# Mutating a nanobody against an Akkermansia glycaniphila helix-turn-helix protein

The target, a helix-turn-helix protein or one domain of it: MEQKRIGLNIIGENLRRIRKSKKWTQTALIAHCQIMGWQLSRESLAKVETGLRRVNDAEVCLFAKVLRCPIDALMEGADEFLLAVARHGPDVS

The starting nanobody: EVQLVESGGGLVQAGESLRLSCAASGSISEVFRMGWYRQPPGKQREGVAAINSNGMILYAESVKGRFAISKANAKNTVYLQMNSLRPEDTAVYYCKVRGLYPIYWGQGTQVTVSS

Here is the predicted structure of the unmutated complex.
Amino acid sequence: MEQKRIGLNIIGENLRRIRKSKKWTQTALIAHCQIMGWQLSRESLAKVETGLRRVNDAEVCLFAKVLRCPIDALMEGADEFLLAVARHGPDVS
Amino acid sequence: EVQLVESGGGLVQAGESLRLSCAASGSISEVFRMGWYRQPPGKQREGVAAINSNGMILYAESVKGRFAISKANAKNTVYLQMNSLRPEDTAVYYCKVRGLYPIYWGQGTQVTVSS
């Protein structure tokens, strides 16, 4: 069995799970983001949830605010694998 | 209720391989992440490998290149192939499944690697 891909964020699966636990569609989550002034497209949200898009620290905070959940809920179970997602080694921008 | 059952642990010599399996005893409606954790003697439980519902895989740095996680298409079954085992891999290995609301843990299987 070979590794298929490395995720680009640590929160995506938890974000998707928390959203579904509230019975929100992706469209509903996007509507809440837009009310806050955050113009996140549904396509970008889908990439975040599947680990195909990086997420910065401000975006983590915004997702937590939109979902009314603690930041720790978004980090659940992912903090043990941080080196797999983080960029390290020679600086690349 | 639903229980996770690990199998495949045992005593092996350094450099040998083991394959762990974990299967659920019942139905779990939606699975978000499956993974393996281990607790070395006298230490805290640590993550080893995880696989998300979309197939994305995470490994601890200490096991990269030696361990491989996979899951069965039938859902709720996860495997850990452990190659090139070292004495420091000695631990109780736990299976974890993250559902929509509950987290399920297995009871653990002992892996002992002698030099």

In the starting model, the nanobody's CDR1 and CDR3 loops lay against a target helix bearing Glu13, Arg16, Arg17, Lys20 and Ser21. CDR2 reached target loops around Gly7, Thr50 and Phe81, and the framework met the target's Glu80 and Leu83. Numbering is sequential along each chain and follows no antibody scheme.

All structures and outcomes here were computed, not measured. Each variant was compared with the parent sequence, meaning the best nanobody up to that point.

## Leu58 to Trp and Leu100 to Met

Relative to the starting sequence, Leu58 to Trp in CDR2 and Leu100 to Met in CDR3 were predicted to favor complex formation. Leu58 had rested against the target's Phe81. The larger indole also reached Gly7, Glu13 and Ala84 and hydrogen-bonded to the backbone of Asn9. Met100 kept leucine's contacts with the target's Lys20 and Ser21 and added a backbone hydrogen bond to Arg17. Both mutations were carried forward, though neither could be credited alone.

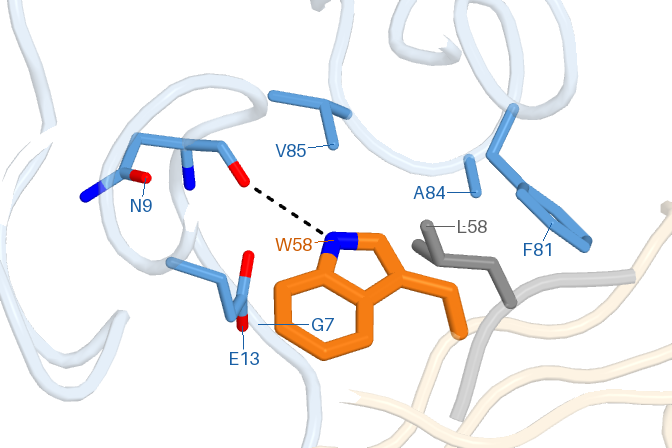
Leu58 to Trp, with the old side chain gray, the new one orange, and target residues including Asn9, Glu13 and Phe81 blue. Throughout, dashed lines are the polar contacts of just the one model drawn; some don't hold up in repeat predictions, and the text doesn't count them.

## Trp58 to Asn

Introduced into the binder, Trp58 to Asn lowered the predicted affinity. Asparagine held on to the target's Phe81 but lost Gly7, Glu13, Ala84 and the bond to Asn9. The binder's Arg33 also lost its salt bridge to Glu13. A small polar side chain probably could not span this patch, and Trp58 stayed.

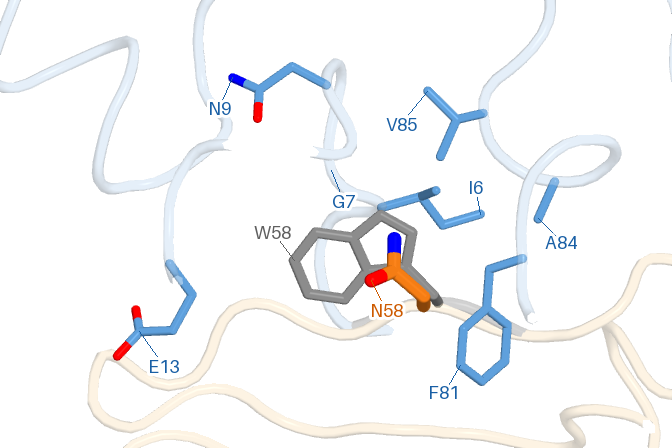
Trp58 to Asn among the target's Gly7, Asn9, Glu13 and Phe81.

## Phe32 to Leu

The variant with Phe32 to Leu in CDR1 fell far behind the parent sequence in the predictions. The phenyl ring had lain across the target's Arg16, Arg17 and Lys20, whereas leucine reached only Arg17. Arginine and lysine have long hydrocarbon stems, which may suit a flat ring better than a branched side chain.

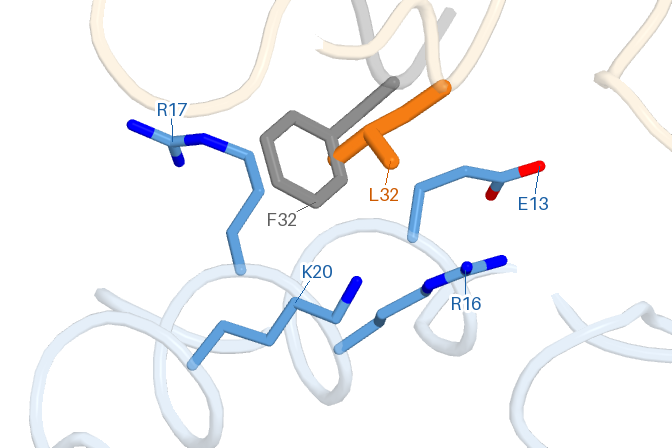
Phe32 to Leu beside the target's Arg16, Arg17 and Lys20.

## Ile103 to Asn

Ile103 to Asn in CDR3 greatly weakened predicted binding. Isoleucine had only grazed the target's Glu76, and asparagine formed a hydrogen bond to it. The binder's Arg98 also gained hydrogen bonds, while losing its packing against the target's Arg17. These contacts do not explain so large a loss, a reminder that extra hydrogen bonds need not improve a design.

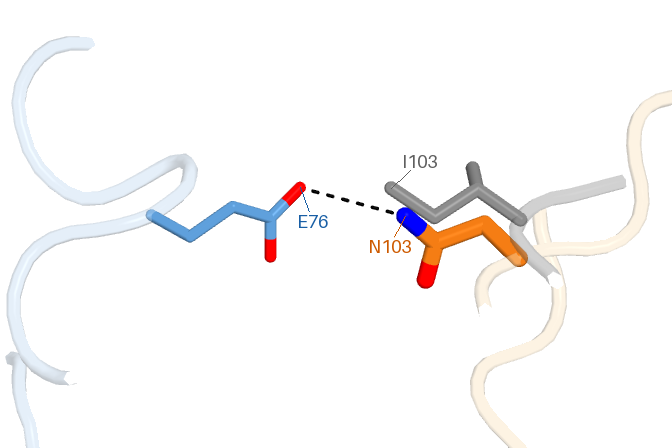
Ile103 to Asn next to the target's Glu76.

## Met100 to Asn

Compared with the parent sequence, Met100 to Asn seemed to strongly disfavor the modelled complex. Methionine had leaned on the target's Lys20 and Ser21 and made a backbone hydrogen bond to Arg17. Asparagine merely brushed Arg17. Since leucine had also reached Lys20 and Ser21, the position probably suits a larger, nonpolar side chain.

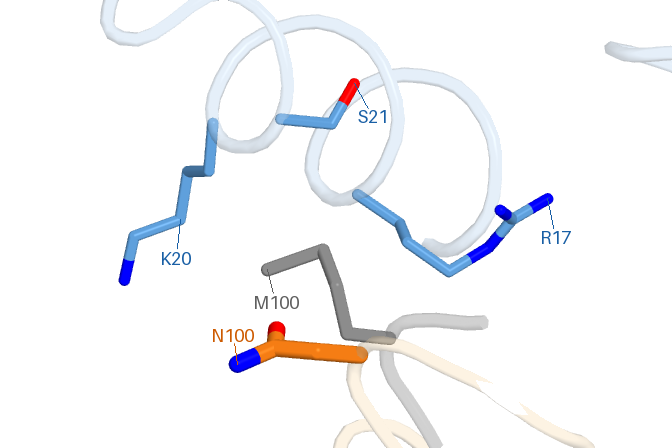
Met100 to Asn with the target's Arg17, Lys20 and Ser21.

## Met56 to Val

Placed in CDR2, Met56 to Val improved the computed affinity and entered the parent sequence. Valine kept contact with the target's Arg5 and Leu52 but gave up Ile6 and Gly7, while the binder's Trp58 gained the target's Gly51. A compact, β-branched residue may have let the loop settle better. The binder's Met100 lost its backbone hydrogen bond, suggesting that bond was dispensable.

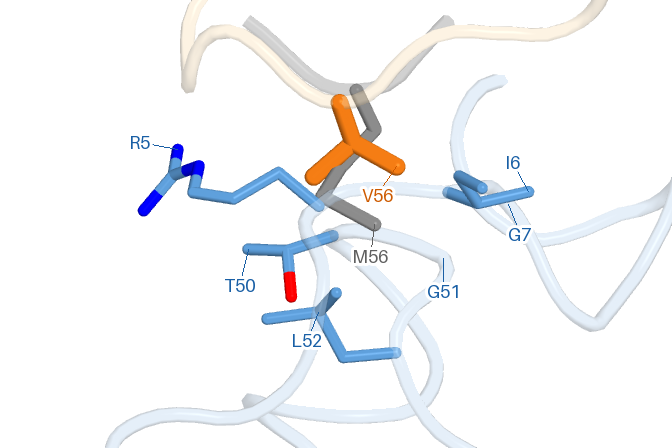
Met56 to Val near the target's Arg5, Ile6, Gly7 and Leu52.

## Gly99 to Asp

The variant carrying Gly99 to Asp in CDR3 was predicted to underperform the parent sequence. Both residues made only glancing contact with the target's Arg17, and the new carboxylate formed no salt bridge. The contacts leave the loss unexplained, though the loop may rely on glycine's flexibility.

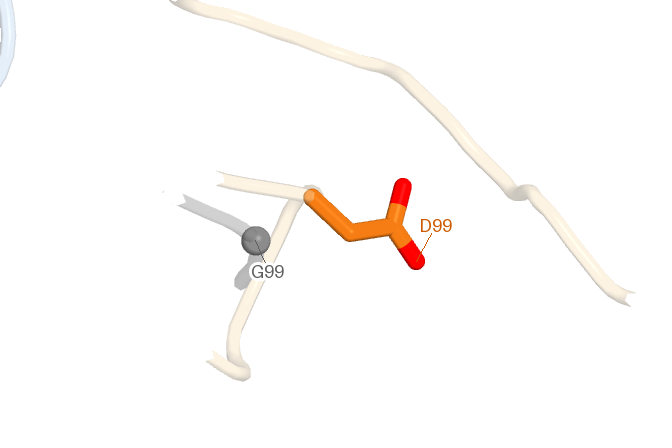
Gly99 to Asp, with no target residue close enough to be drawn.

## Tyr59 to His and Gly99 to Arg

Together, Tyr59 to His in CDR2 and Gly99 to Arg sharply weakened modelled binding. Before and after, position 59 only skimmed the target's Phe81 and Ala84, as position 99 did Arg17. The binder's Arg98 shifted its packing from the target's Arg17 to Glu13. Losing glycine may again have disturbed CDR3, but the two effects could not be separated.

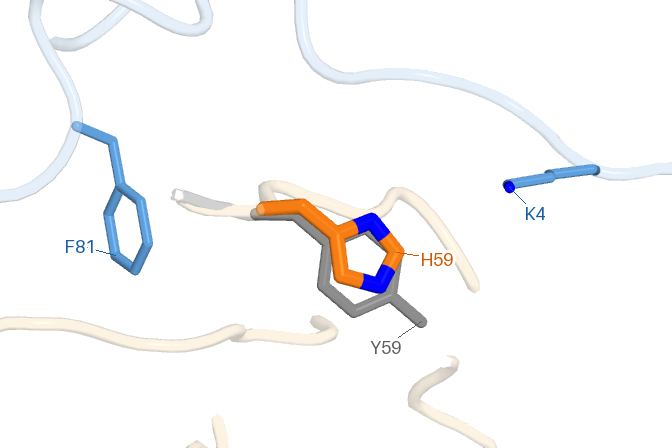
Tyr59 to His with the target's Lys4 and Phe81.

## Glu30 to Asp, Ile57 to Phe and Trp58 to Asn

Relative to the parent sequence, Glu30 to Asp in CDR1, with Ile57 to Phe and Trp58 to Asn in CDR2, was predicted to disfavor complex formation. Asp30 kept the salt bridge to the target's Lys20. Phe57 retained backbone hydrogen bonds with the target's Arg5 and Gly7 and added packing against Gln3, Arg5 and Ile6.

Asn58 bonded to the target's backbone at Gly7 instead of Asn9 and lost the packing against Gly7 and Gly51. Having already been unfavorable alone, it was a plausible cause.

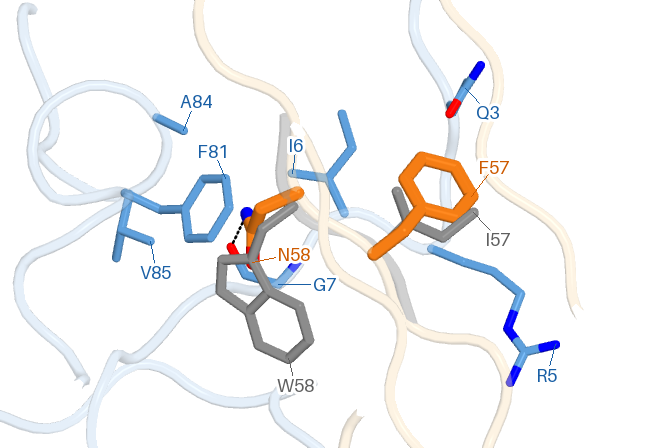
Trp58 to Asn and Ile57 to Phe amid the target's Gln3, Arg5, Gly7 and Phe81.

## Asn54 to Ser, Tyr59 to Val and Pro102 to Ala

Introduced together, Asn54 to Ser and Tyr59 to Val in CDR2 and Pro102 to Ala in CDR3 raised the expected affinity, and all were carried forward. Their own contacts do not show why. Like asparagine, Ser54 touched the target's Thr50 and made a backbone hydrogen bond to Arg5. Position 59 remained peripheral, and position 102 still had no lasting contact. The binder's Ile57 did gain packing against the target's Lys4 and Ile6, so CDR2 may have fitted more closely.

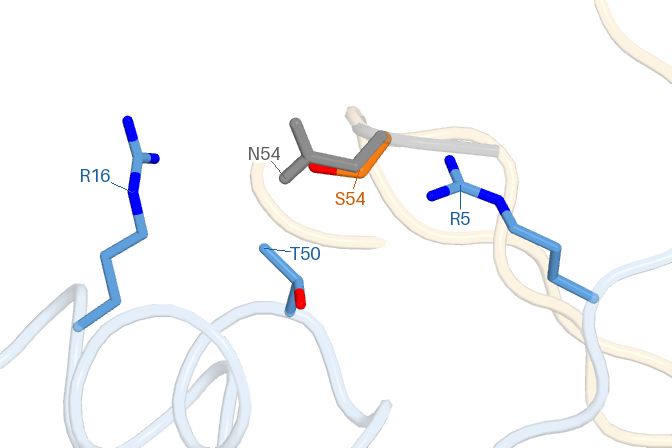
Asn54 to Ser beside the target's Arg5, Arg16 and Thr50.

## Phe32 to Trp

With Phe32 to Trp, the design ranked far below the parent sequence in predicted binding. Tryptophan still covered the target's Arg16, Arg17 and Lys20. However, the binder's Glu30 lost its salt bridge to Lys20, and its Asn52 lost hold of the target's Glu13. The bulkier ring may have displaced these neighbors.

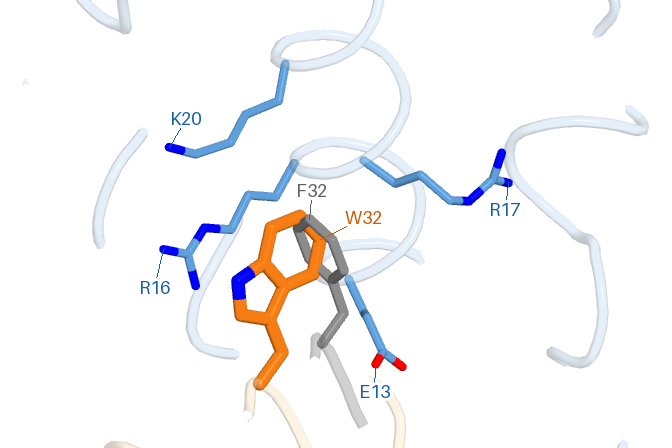
Phe32 to Trp against the target's Glu13, Arg16, Arg17 and Lys20.

## Phe32 to Tyr, Val56 to Met and Trp58 to Gln

Combining Phe32 to Tyr, Val56 to Met and Trp58 to Gln made predicted binding much weaker. Tyr32 kept phenylalanine's contacts, and Met56 regained the target's Ile6 and Gly7. Of tryptophan's target partners, Gln58 retained only Phe81. The mutations at 56 and 58 both removed residues favored earlier, so the loss could not be pinned on tyrosine.

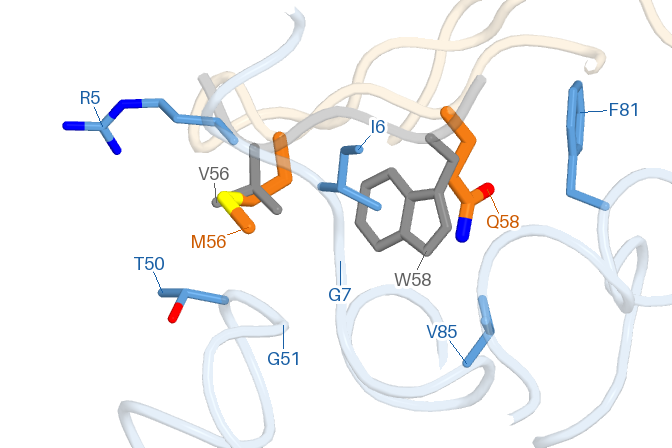
Val56 to Met and Trp58 to Gln near the target's Arg5, Ile6, Gly7 and Phe81.

## Gly55 to Thr

Set against the parent sequence, Gly55 to Thr in CDR2 was computed to strongly disfavor the complex. Glycine had scarcely met the target's Arg5. The variant could not be placed reliably on the target, so its contacts are unknown. Perhaps the loop needs a backbone shape that threonine adopts poorly.

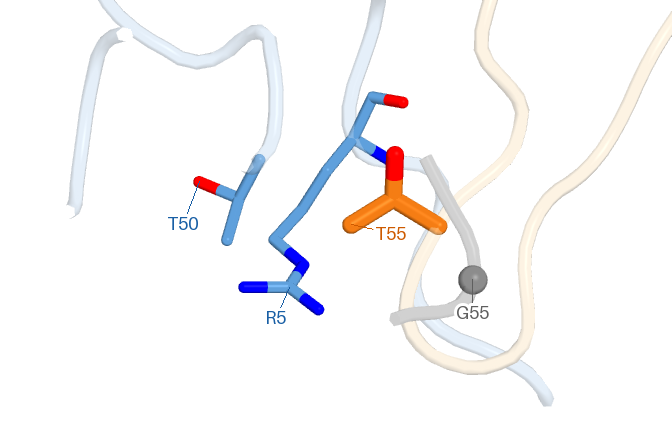
Gly55 to Thr, laid onto the parent sequence's pose, with the target's Arg5 and Thr50.

## Phe32 to Asp

Once in the binder, Phe32 to Asp severely compromised the predicted affinity. An acid might seem a good match for the target's Arg16, Arg17 and Lys20, but aspartate lost the ring's packing and formed no salt bridge with them. It also sat near the target's Glu13, where like charges probably repelled.

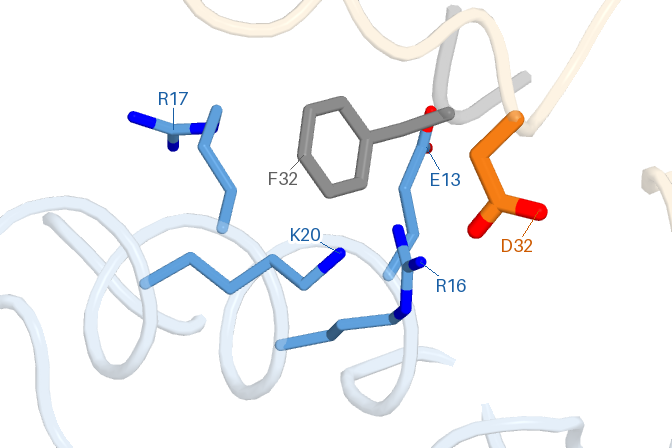
Phe32 to Asp with the target's Glu13, Arg16, Arg17 and Lys20.

## Arg98 to Tyr

The variant with Arg98 to Tyr in CDR3 was predicted to trail the parent sequence by a wide margin. Arginine had lain against the target's Arg17, despite their shared charge, and formed a salt bridge with Glu76. Tyrosine made only faint contact with the target's Asn14 and Gly77. The lost bridge and packing apparently outweighed any relief from repulsion.

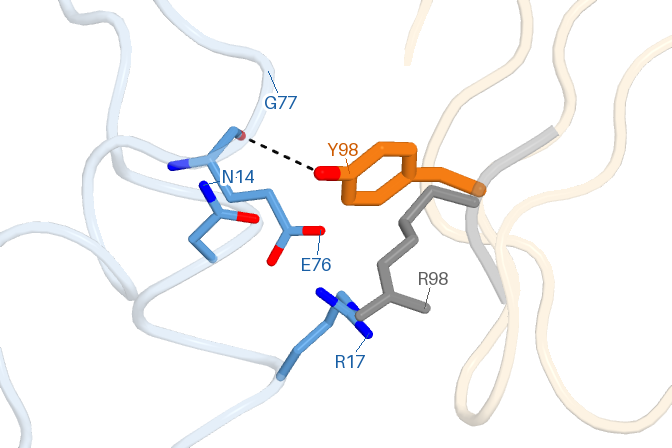
Arg98 to Tyr among the target's Asn14, Arg17, Glu76 and Gly77.

## Trp58 to Thr

Trp58 to Thr weakened computed binding. Threonine still met the target's Phe81 but lost Gly7, Glu13 and the hydrogen bond to the Asn9 backbone. Like asparagine, it was probably too small to replace the indole.

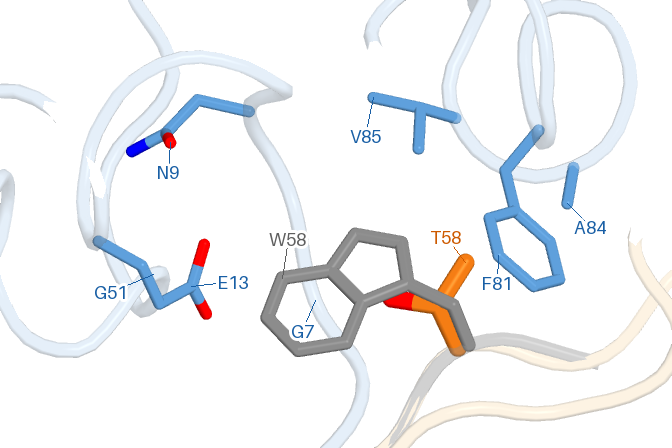
Trp58 to Thr beside the target's Gly7, Asn9, Glu13 and Phe81.

## The resulting design

The best sequence overall: EVQLVESGGGLVQAGESLRLSCAASGSISEVFRMGWYRQPPGKQREGVAAINSSGVIWVAESVKGRFAISKANAKNTVYLQMNSLRPEDTAVYYCKVRGMYAIYWGQGTQVTVSS

It carried Asn54 to Ser, Met56 to Val, Leu58 to Trp, Tyr59 to Val, Leu100 to Met and Pro102 to Ala. Its predicted binding was far better than the starting nanobody's, and its interface was modelled with confidence.

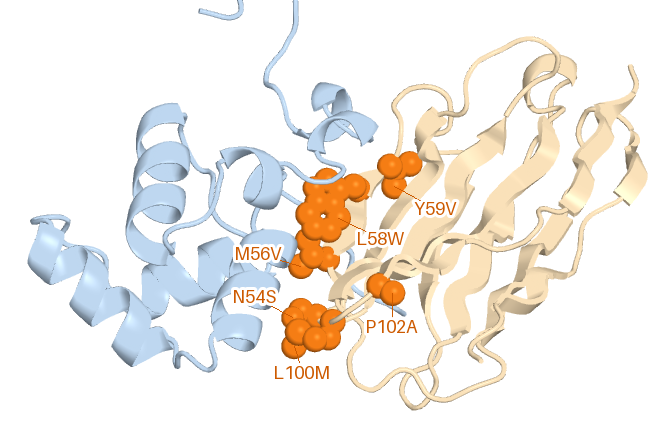
The final complex, with the target pale blue, the binder pale orange and side chains that differ from the start as orange spheres.

## What this target wants

Along the target's charged helix, the predictions favor phenylalanine at binder position 32, lying across Arg16, Arg17 and Lys20, and a long nonpolar residue such as methionine at 100. They also favor arginine at 98, paired with the target's Glu76.

In CDR2, they favor tryptophan at 58, spanning the target's Gly7, Glu13 and Phe81 while bonding to the Asn9 backbone, and valine over methionine at 56. Between them, Ile57 pairs with the target's backbone. Salt bridges from the binder's Glu30, Arg33 and Lys96 to the target's Lys20, Glu13 and Glu80, respectively, also feature in the model, though none was tested alone.

The predictions argue against leucine, tryptophan or aspartate at 32, small polar residues at 58, 100 or 103, and replacing the glycines at 55 and 99, even though these hardly touch the target.